Researcher: The target is a bacterial VRR-NUC domain-containing protein: MSLEKALEKRLTNEVKKMKGLALKFWCVSFTGFPDRVVLIPLGKIFFIEFKDTGKKLSKRQELVHKLLIKLGFQVWVIDTQELLTGFLNAAKG

The starting binder is a nanobody: DVQLVESGGGLVQPGGSLRLSCAASESIAGIATLAWYRQGPGEQRELVAVIQADGGTVYADSVKGRFTISRDNAKNMVYLLMSNLRPEDTAVYYCNRGSSPPWGQGTQVTVSS

Predicted complex (target, then binder):
Amino acid sequence: MSLEKALEKRLTNEVKKMKGLALKFWCVSFTGFPDRVVLIPLGKIFFIEFKDTGKKLSKRQELVHKLLIKLGFQVWVIDTQELLTGFLNAAKG
Amino acid sequence: DVQLVESGGGLVQPGGSLRLSCAASESIAGIATLAWYRQGPGEQRELVAVIQADGGTVYADSVKGRFTISRDNAKNMVYLLMSNLRPEDTAVYYCNRGSSPPWGQGTQVTVSS
Repeated sequence: MSLEKALEKRLTNEVKKMKGLALKFWCVSFTGFPDRVVLIPLGKIFFIEFKDTGKKLSKRQELVHKLLIKLGFQVWVIDTQELLTGFLNAAKG
Repeated sequence: DVQLVESGGGLVQPGGSLRLSCAASESIAGIATLAWYRQGPGEQRELVAVIQADGGTVYADSVKGRFTISRDNAKNMVYLLMSNLRPEDTAVYYCNRGSSPPWGQGTQVTVSS
């Protein structure tokens, strides 16, 4: 199982325990968007970018992340199980 | 590409304090996740602390209550304030955007025992 698939499966399961949704997201006409959206009760929304170990964000992904942050959205880049644990703990709080 | 340069390490006694600095070559305001990692002798590199663009923080259990990560977007700096240092905190400390290369030179922290 690839790292990305393992991270996605764990994210989905843990977010479900929080009564949320972890959804795969892609936009037909807009490239570089984060590949997961996490929706948690009381209107919490997080954009998640999974990366395989050793892989950098593309220039397009970096631009999109900057735009989302400027708009006030929370974006996490996760390429390890340890970072995913960190995200899950932050999302609970 | 953003270059991240670590500094502020040194030799300290157990119980001492240090503040590590990470200088970025360009604006960090648009960088979602910034983190400190450390690697002790013969060990794998491990996550120490994470700070998000919105100010959210995450700490490894081994450093909770002793270390504080912060970011100053105006100065393009990330900091790690280390207090109550222990010999097991001895490591090269790295600042990075994730767990992937490139890594900087790091800054050595040695807690005497």

How does it sit?

Modeller: All structures and binding effects here are computed, not measured. The binder's Ala32 rests on target Val75, while its CDR2 loop covers target Ile69, Gln74, Trp76, Leu83 and Gly86. In CDR3, Arg97 forms a salt bridge with target Glu62, and Ser99 and Ser100 hydrogen-bond to target Asp79 and Gly54, respectively. From the framework, Asp1 pairs with target Lys56, and Leu47 lies against target Glu82 and Leu83.

Researcher: What happens with serine in place of both Ala29 and Gly98, which graze target Ile69 and Asp79, respectively?

Modeller: The variant is predicted to bind more tightly and becomes the baseline, the design used for comparison and further changes. Both serines make the same faint contacts, so these do not explain the gain.

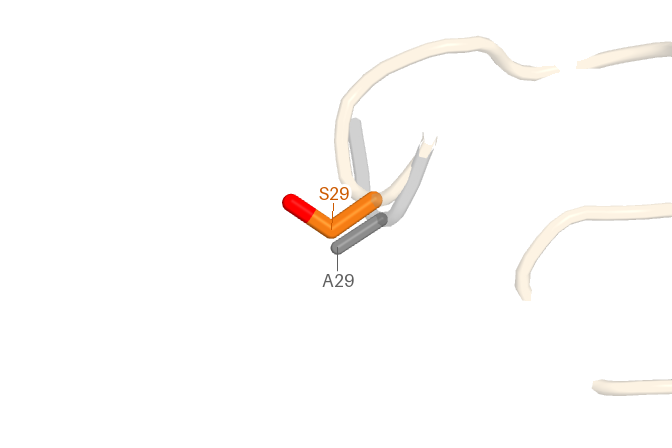
Serine in place of Ala29, with old side chains gray and new ones orange; target residues, otherwise blue, are too distant to appear. Each close-up shows one of several predicted models, with close polar atoms joined by dashes; only those that persist from model to model count as bonds in the text.

Researcher: And proline in place of Gln52, which lies on target Trp76, with arginine in place of Ser98, near target Asp79?

Modeller: Binding is far less likely, by the model, so the baseline stays. No reliable pose emerges. The long arginine may crowd the interface, but either substitution could be responsible.

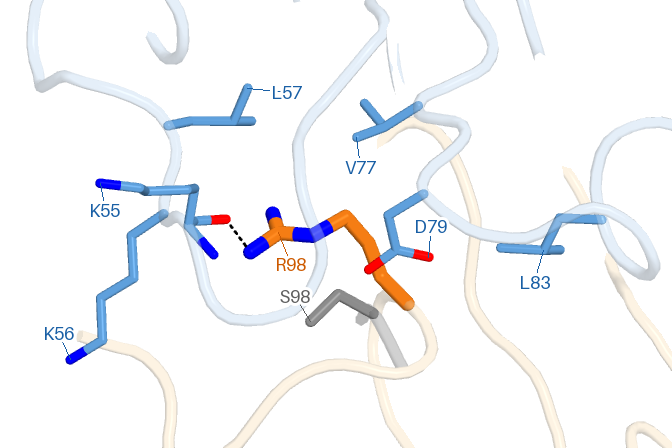
Arginine in place of Ser98, near target Lys56, Leu57, Val77 and Asp79.

Researcher: Suppose proline in place of Gln52, on target Trp76, comes with asparagine in place of Asp54, on target Gln74?

Modeller: The calculation favors this pair, and both join the baseline. Pro52 still meets Trp76. Asn54 hydrogen-bonds to the target backbone at Ile69 and Phe73, touches Gly72, and bonds through its own backbone to Gln74. Its amide can donate hydrogen bonds that aspartate cannot, which probably helps. Binder Thr33 and Val50 shift onto Trp76, giving up target Val77 and Leu83, while binder Val58 trades Trp76 for target Ala90.

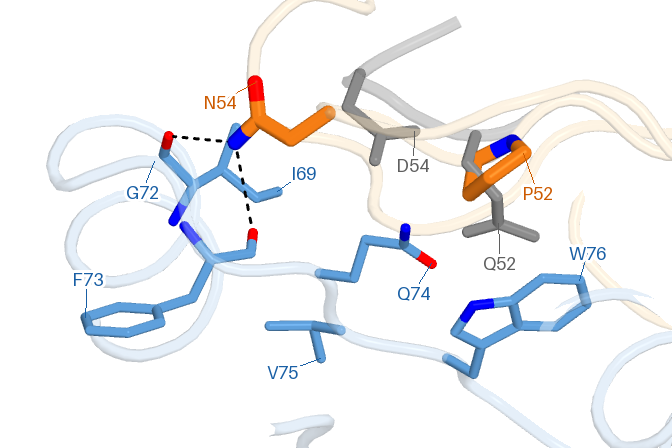
Asparagine in place of Asp54 and proline in place of Gln52, beside target Ile69, Phe73, Gln74 and Trp76.

Researcher: What about isoleucine in place of Thr33, now against target Trp76?

Modeller: Tighter binding is predicted, and the substitution is carried forward. Ile33 touches both Trp76 and target Leu83, and binder Asn54 settles against target Phe73. A larger, wholly nonpolar side chain seems to suit this hydrophobic patch.

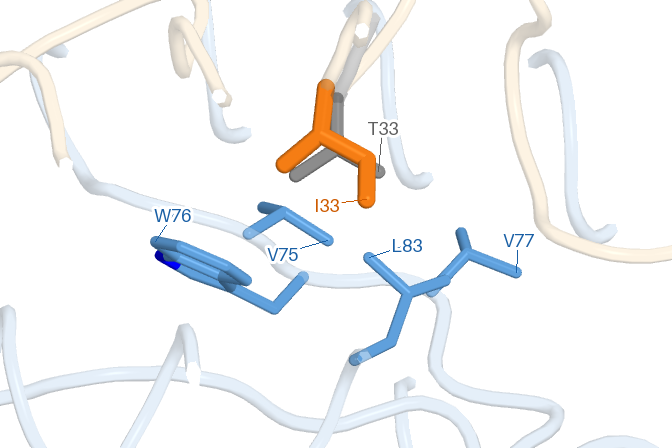
Isoleucine in place of Thr33, with target Trp76 and Leu83.

Researcher: Take threonine in place of Val50, also on target Trp76, and isoleucine in place of Gly56, which skims target Gln74.

Modeller: That variant is strongly disfavored by the calculation. Thr50 keeps Trp76, Ile56 brushes target Ala90 and Gly93, and binder Asn54 loses its backbone bond to Gln74. A hydroxyl may suit the patch poorly, or the branched isoleucine may strain the loop.

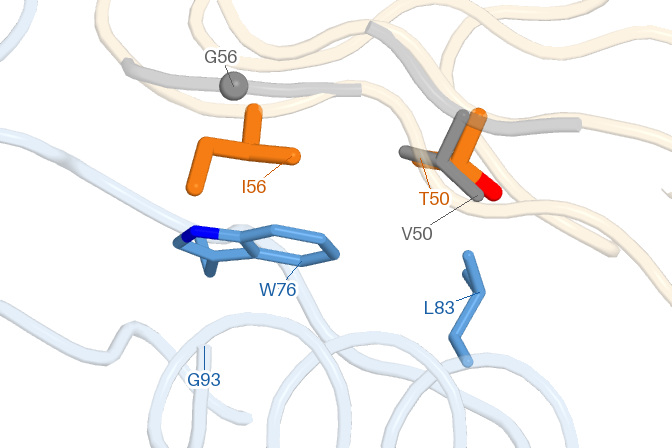
Threonine in place of Val50 and isoleucine in place of Gly56, with target Trp76, Leu83 and Gly93.

Researcher: Ser29 grazes target Ile69, and Ser99 hydrogen-bonds to target Asp79 and Thr80. What of lysine in place of Ser29 and asparagine in place of Ser99?

Modeller: This design is predicted to bind much more weakly. Lys29 stays peripheral. Asn99 keeps the backbone bond to Asp79 and still touches Thr80, but the side-chain bonds to both disappear. Losing the hydroxyl is a plausible cause, though not isolated.

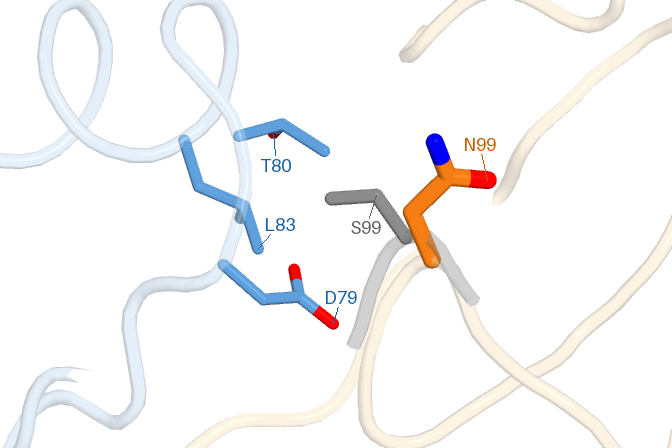
Asparagine in place of Ser99, beside target Asp79 and Thr80.

Researcher: How about phenylalanine in place of Ala53, on target Ile69, and tryptophan in place of Asn54, which bonds to the target backbone?

Modeller: By the model, it is far less likely to bind, and it cannot be placed with confidence. Two aromatic side chains may be too bulky for this turn.

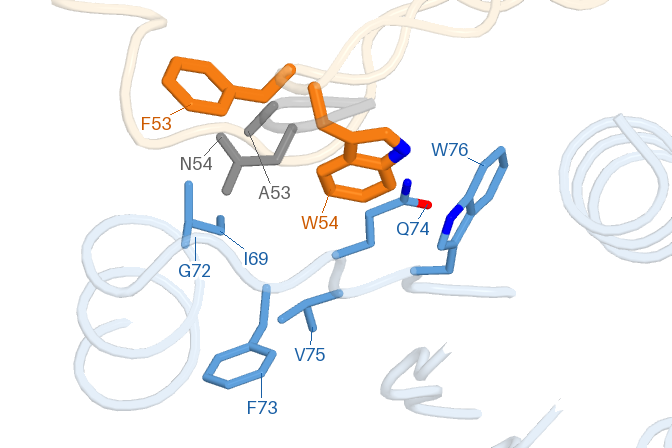
Phenylalanine in place of Ala53 and tryptophan in place of Asn54, near target Ile69, Gly72 and Phe73.

Researcher: And asparagine in place of Val58, on target Gly86 and Ala90, with isoleucine in place of Ser98, which now hydrogen-bonds to target Asp79?

Modeller: The prediction is weaker binding. Asn58 retains only Gly86, Ile98 exchanges the Asp79 bond for contact with target Val77, and binder Ser100 loses its bond to target Gly54. The new packing apparently does not repay those losses.

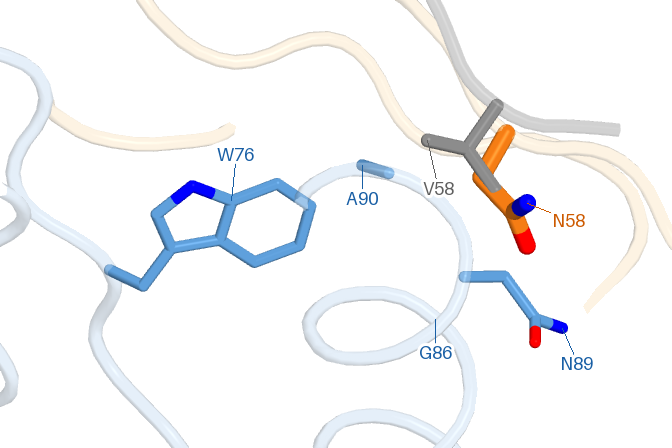
Asparagine in place of Val58, near target Gly86, Asn89 and Ala90.

Researcher: Consider leucine in place of Ala32, on target Val75, with glycine in place of Asn54, bonded to target Ile69, Phe73 and Gln74.

Modeller: The calculation heavily disfavors it and gives no trustworthy pose. Glycine removes the amide, and leucine may overfill the space; either could matter.

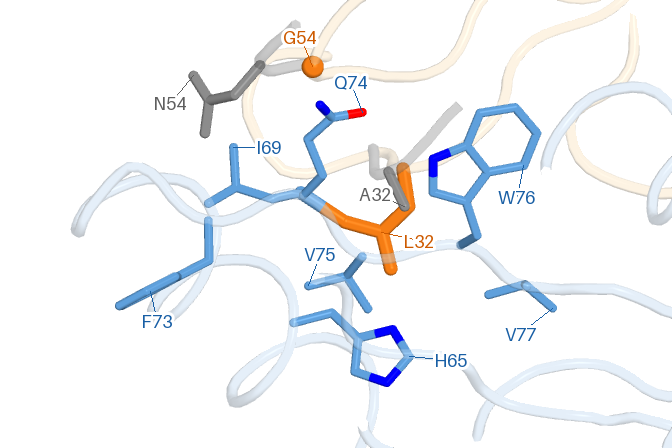
Leucine in place of Ala32 and glycine in place of Asn54, with target Ile69, Phe73 and Val75.

Researcher: What if leucine in place of Ala32, on target Val75, accompanies threonine in place of Ser99, bonded to target Asp79 and Thr80?

Modeller: Again the model makes binding far less likely, with no dependable structure. The shared leucine casts suspicion on bulk at position 32, although it does not appear alone.

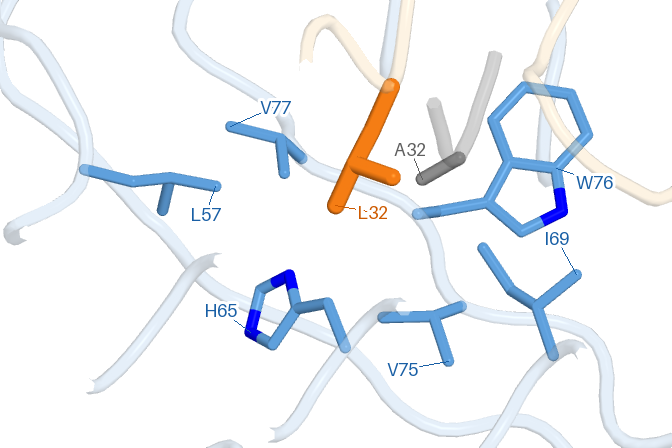
Leucine in place of Ala32, among target His65, Ile69, Val75 and Val77.

Researcher: And just asparagine in place of Gly56, which skims target Gln74?

Modeller: Predicted binding is essentially unchanged, so the baseline keeps glycine. Asn56 only brushes target Ala90 and Gly93, and binder Asn54 adds a bond to the backbone of target Gly72. Position 56 apparently does not require glycine.

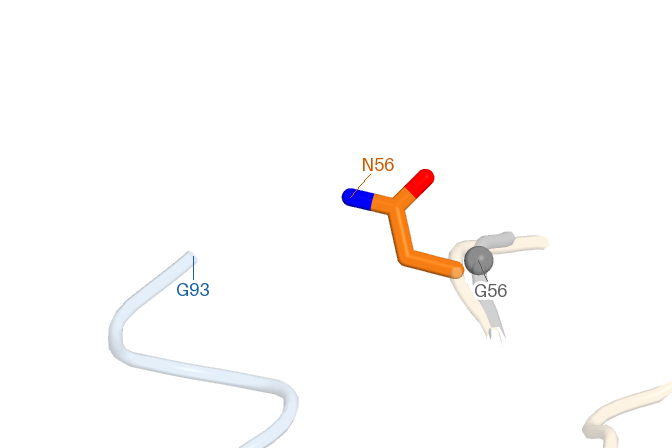
Asparagine in place of Gly56, near target Gly93.

Researcher: What does isoleucine in place of Ala53, against target Ile69, do?

Modeller: It is predicted to bind far more weakly. Ile53 still meets Ile69, so the contacts offer no explanation. Perhaps the turn accommodates a large, branched side chain poorly.

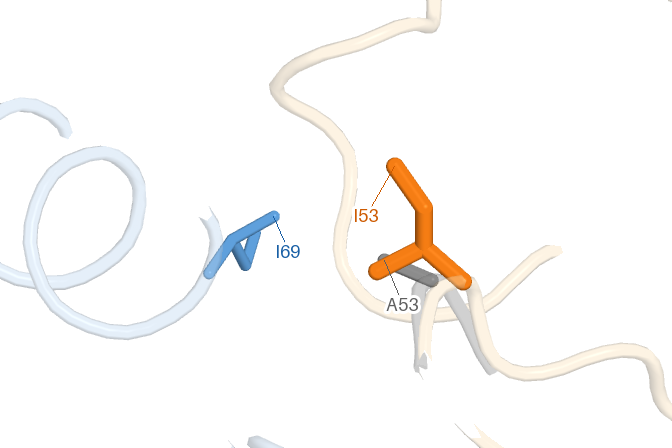
Isoleucine in place of Ala53, beside target Ile69.

Researcher: And leucine in place of Pro52, which rests on target Gln74 and Trp76?

Modeller: This is sharply disfavored by the calculation. Leu52 keeps both contacts, but binder Asn54 loses its bonds to target Ile69 and Phe73 and its contact with Gly72. Proline's ring probably holds the loop so that the asparagine can reach them.

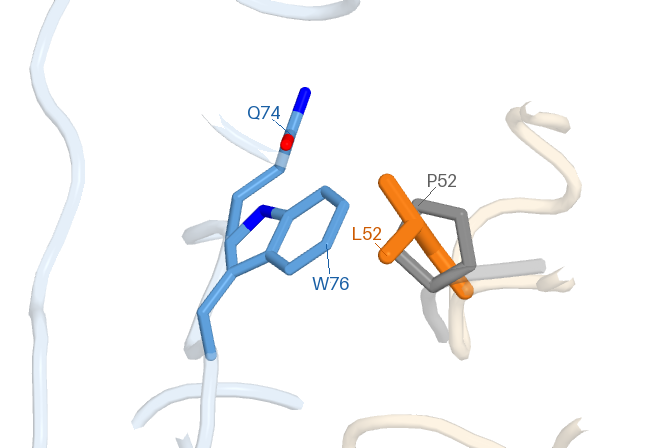
Leucine in place of Pro52, against target Gln74 and Trp76.

Researcher: Ser99 bonds to target Asp79 and Thr80, and Ser100 to target Gly54 and Asp79. What about arginine in place of Ser99 and phenylalanine in place of Ser100?

Modeller: The variant is less likely to bind, by the model. Arg99 keeps the backbone bond to Asp79, touches Thr80 and gains a salt bridge with target Glu82, while Phe100 lies on target Thr53 and Gly54. These gains seem not to offset the lost serine hydrogen bonds.

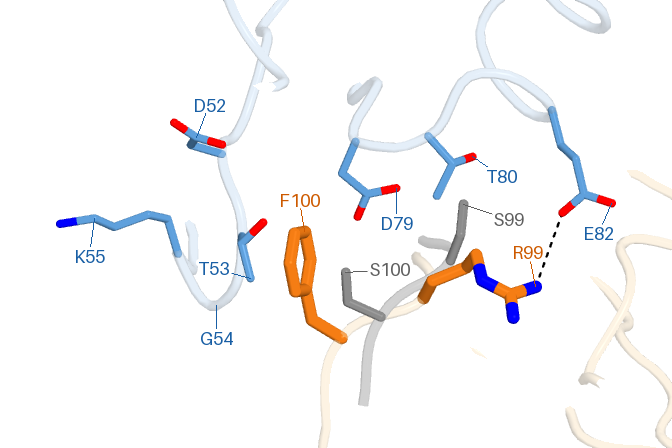
Arginine in place of Ser99 and phenylalanine in place of Ser100, with target Thr53, Gly54, Asp79 and Glu82.

Researcher: How does tyrosine in place of Ala32, on target Val75, fare with valine in place of Ala53, on target Ile69?

Modeller: Binding becomes far less likely in the model, and the pose is too uncertain to read. That fits a need for small residues at these positions, without separating them.

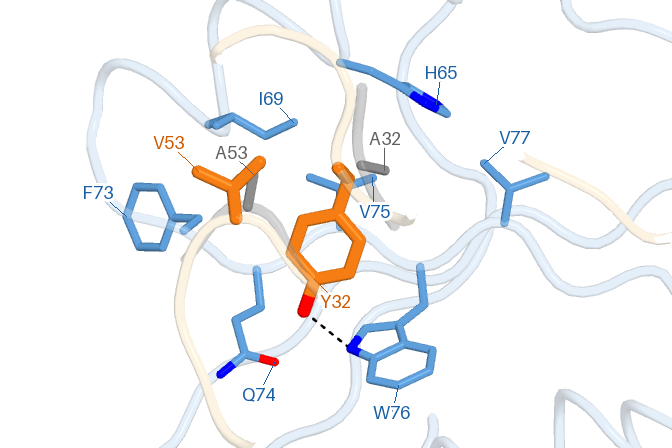
Tyrosine in place of Ala32 and valine in place of Ala53, near target His65, Ile69 and Val75.

Researcher: What about aspartate in place of Asn54, which bonds to target Ile69, Phe73 and Gln74?

Modeller: Much weaker binding is predicted. Asp54 only grazes target Gly72, Phe73 and Gln74. The two side chains are similar in shape, so this reversal points to chemistry: backbone carbonyls likely welcome an amide donor and repel a carboxylate.

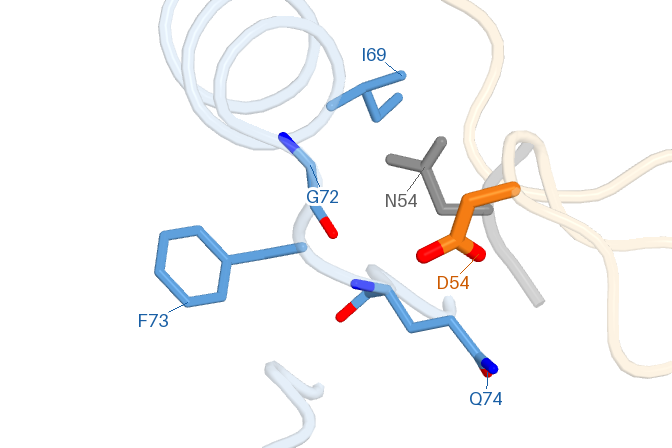
Aspartate in place of Asn54, beside target Ile69, Gly72, Phe73 and Gln74.

Researcher: And leucine in place of Ile33, on target Trp76 and Leu83, with alanine in place of Val50, also on Trp76?

Modeller: The calculation disfavors the pair. Leu33 keeps both partners, but Ala50 leaves Trp76 and scarcely reaches Leu83. Binder Val58 moves onto Trp76, Ser98 gains target Lys51 and Val77, and Ser99 loses its backbone bond to target Asp79 and its bond to Thr80. Reshaping the hydrophobic center may shift the whole interface.

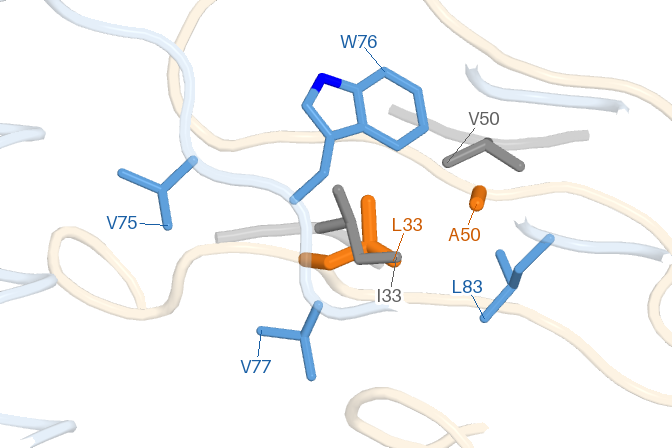
Leucine in place of Ile33 and alanine in place of Val50, with target Trp76 and Leu83.

Researcher: Take methionine in place of Asn54, bonded to the target backbone, and tyrosine in place of Arg97, paired with target Glu62.

Modeller: That design is predicted to bind far more weakly. Met54 lies against target Ile69 and Gly72 through Gln74 without hydrogen bonds. Tyr97 forfeits the salt bridge and just brushes target Lys56, and binder Ile33 loses target Leu83. Either polar loss could account for the drop.

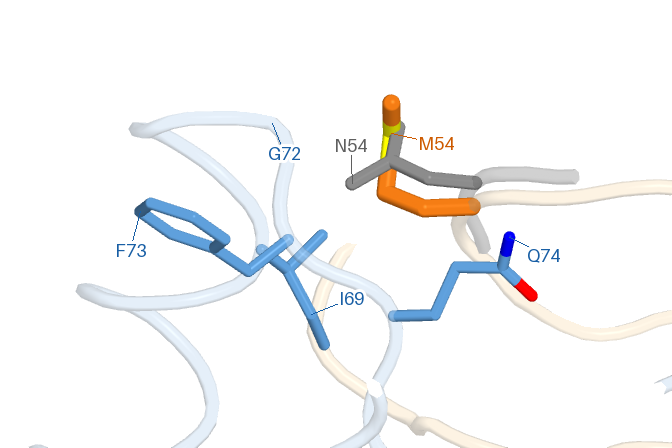
Methionine in place of Asn54, against target Ile69, Gly72, Phe73 and Gln74.

Researcher: Which design is best overall?

Modeller: The calculation favors the baseline carrying Ser29, Ile33, Pro52, Asn54 and Ser98: DVQLVESGGGLVQPGGSLRLSCAASESISGIAILAWYRQGPGEQRELVAVIPANGGTVYADSVKGRFTISRDNAKNMVYLLMSNLRPEDTAVYYCNRSSSPPWGQGTQVTVSS

It is predicted to bind far more tightly than the starting design, with moderate confidence in its interface.

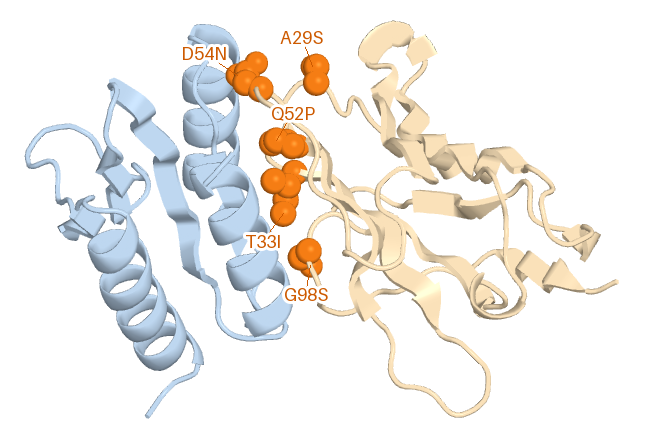
The final complex, target pale blue and binder pale orange, with side chains changed from the start as orange spheres.

Researcher: What does this target want from a binder?

Modeller: The predictions favor asparagine at binder position 54, donating hydrogen bonds to the target backbone, with proline at 52 apparently positioning it. They favor nonpolar Ile33 and Val50 over the target's Trp76 and Leu83 patch, and small alanines at 53 and probably 32. On the less direct evidence of paired substitutions, they also favor Val58 against the target helix, serines at 98 through 100 around target Asp79, and Arg97 opposite target Glu62. They disfavor bulk at 32 or 53, a negative charge at 54, and trading well-placed hydrogen bonds for larger side chains that merely add contact.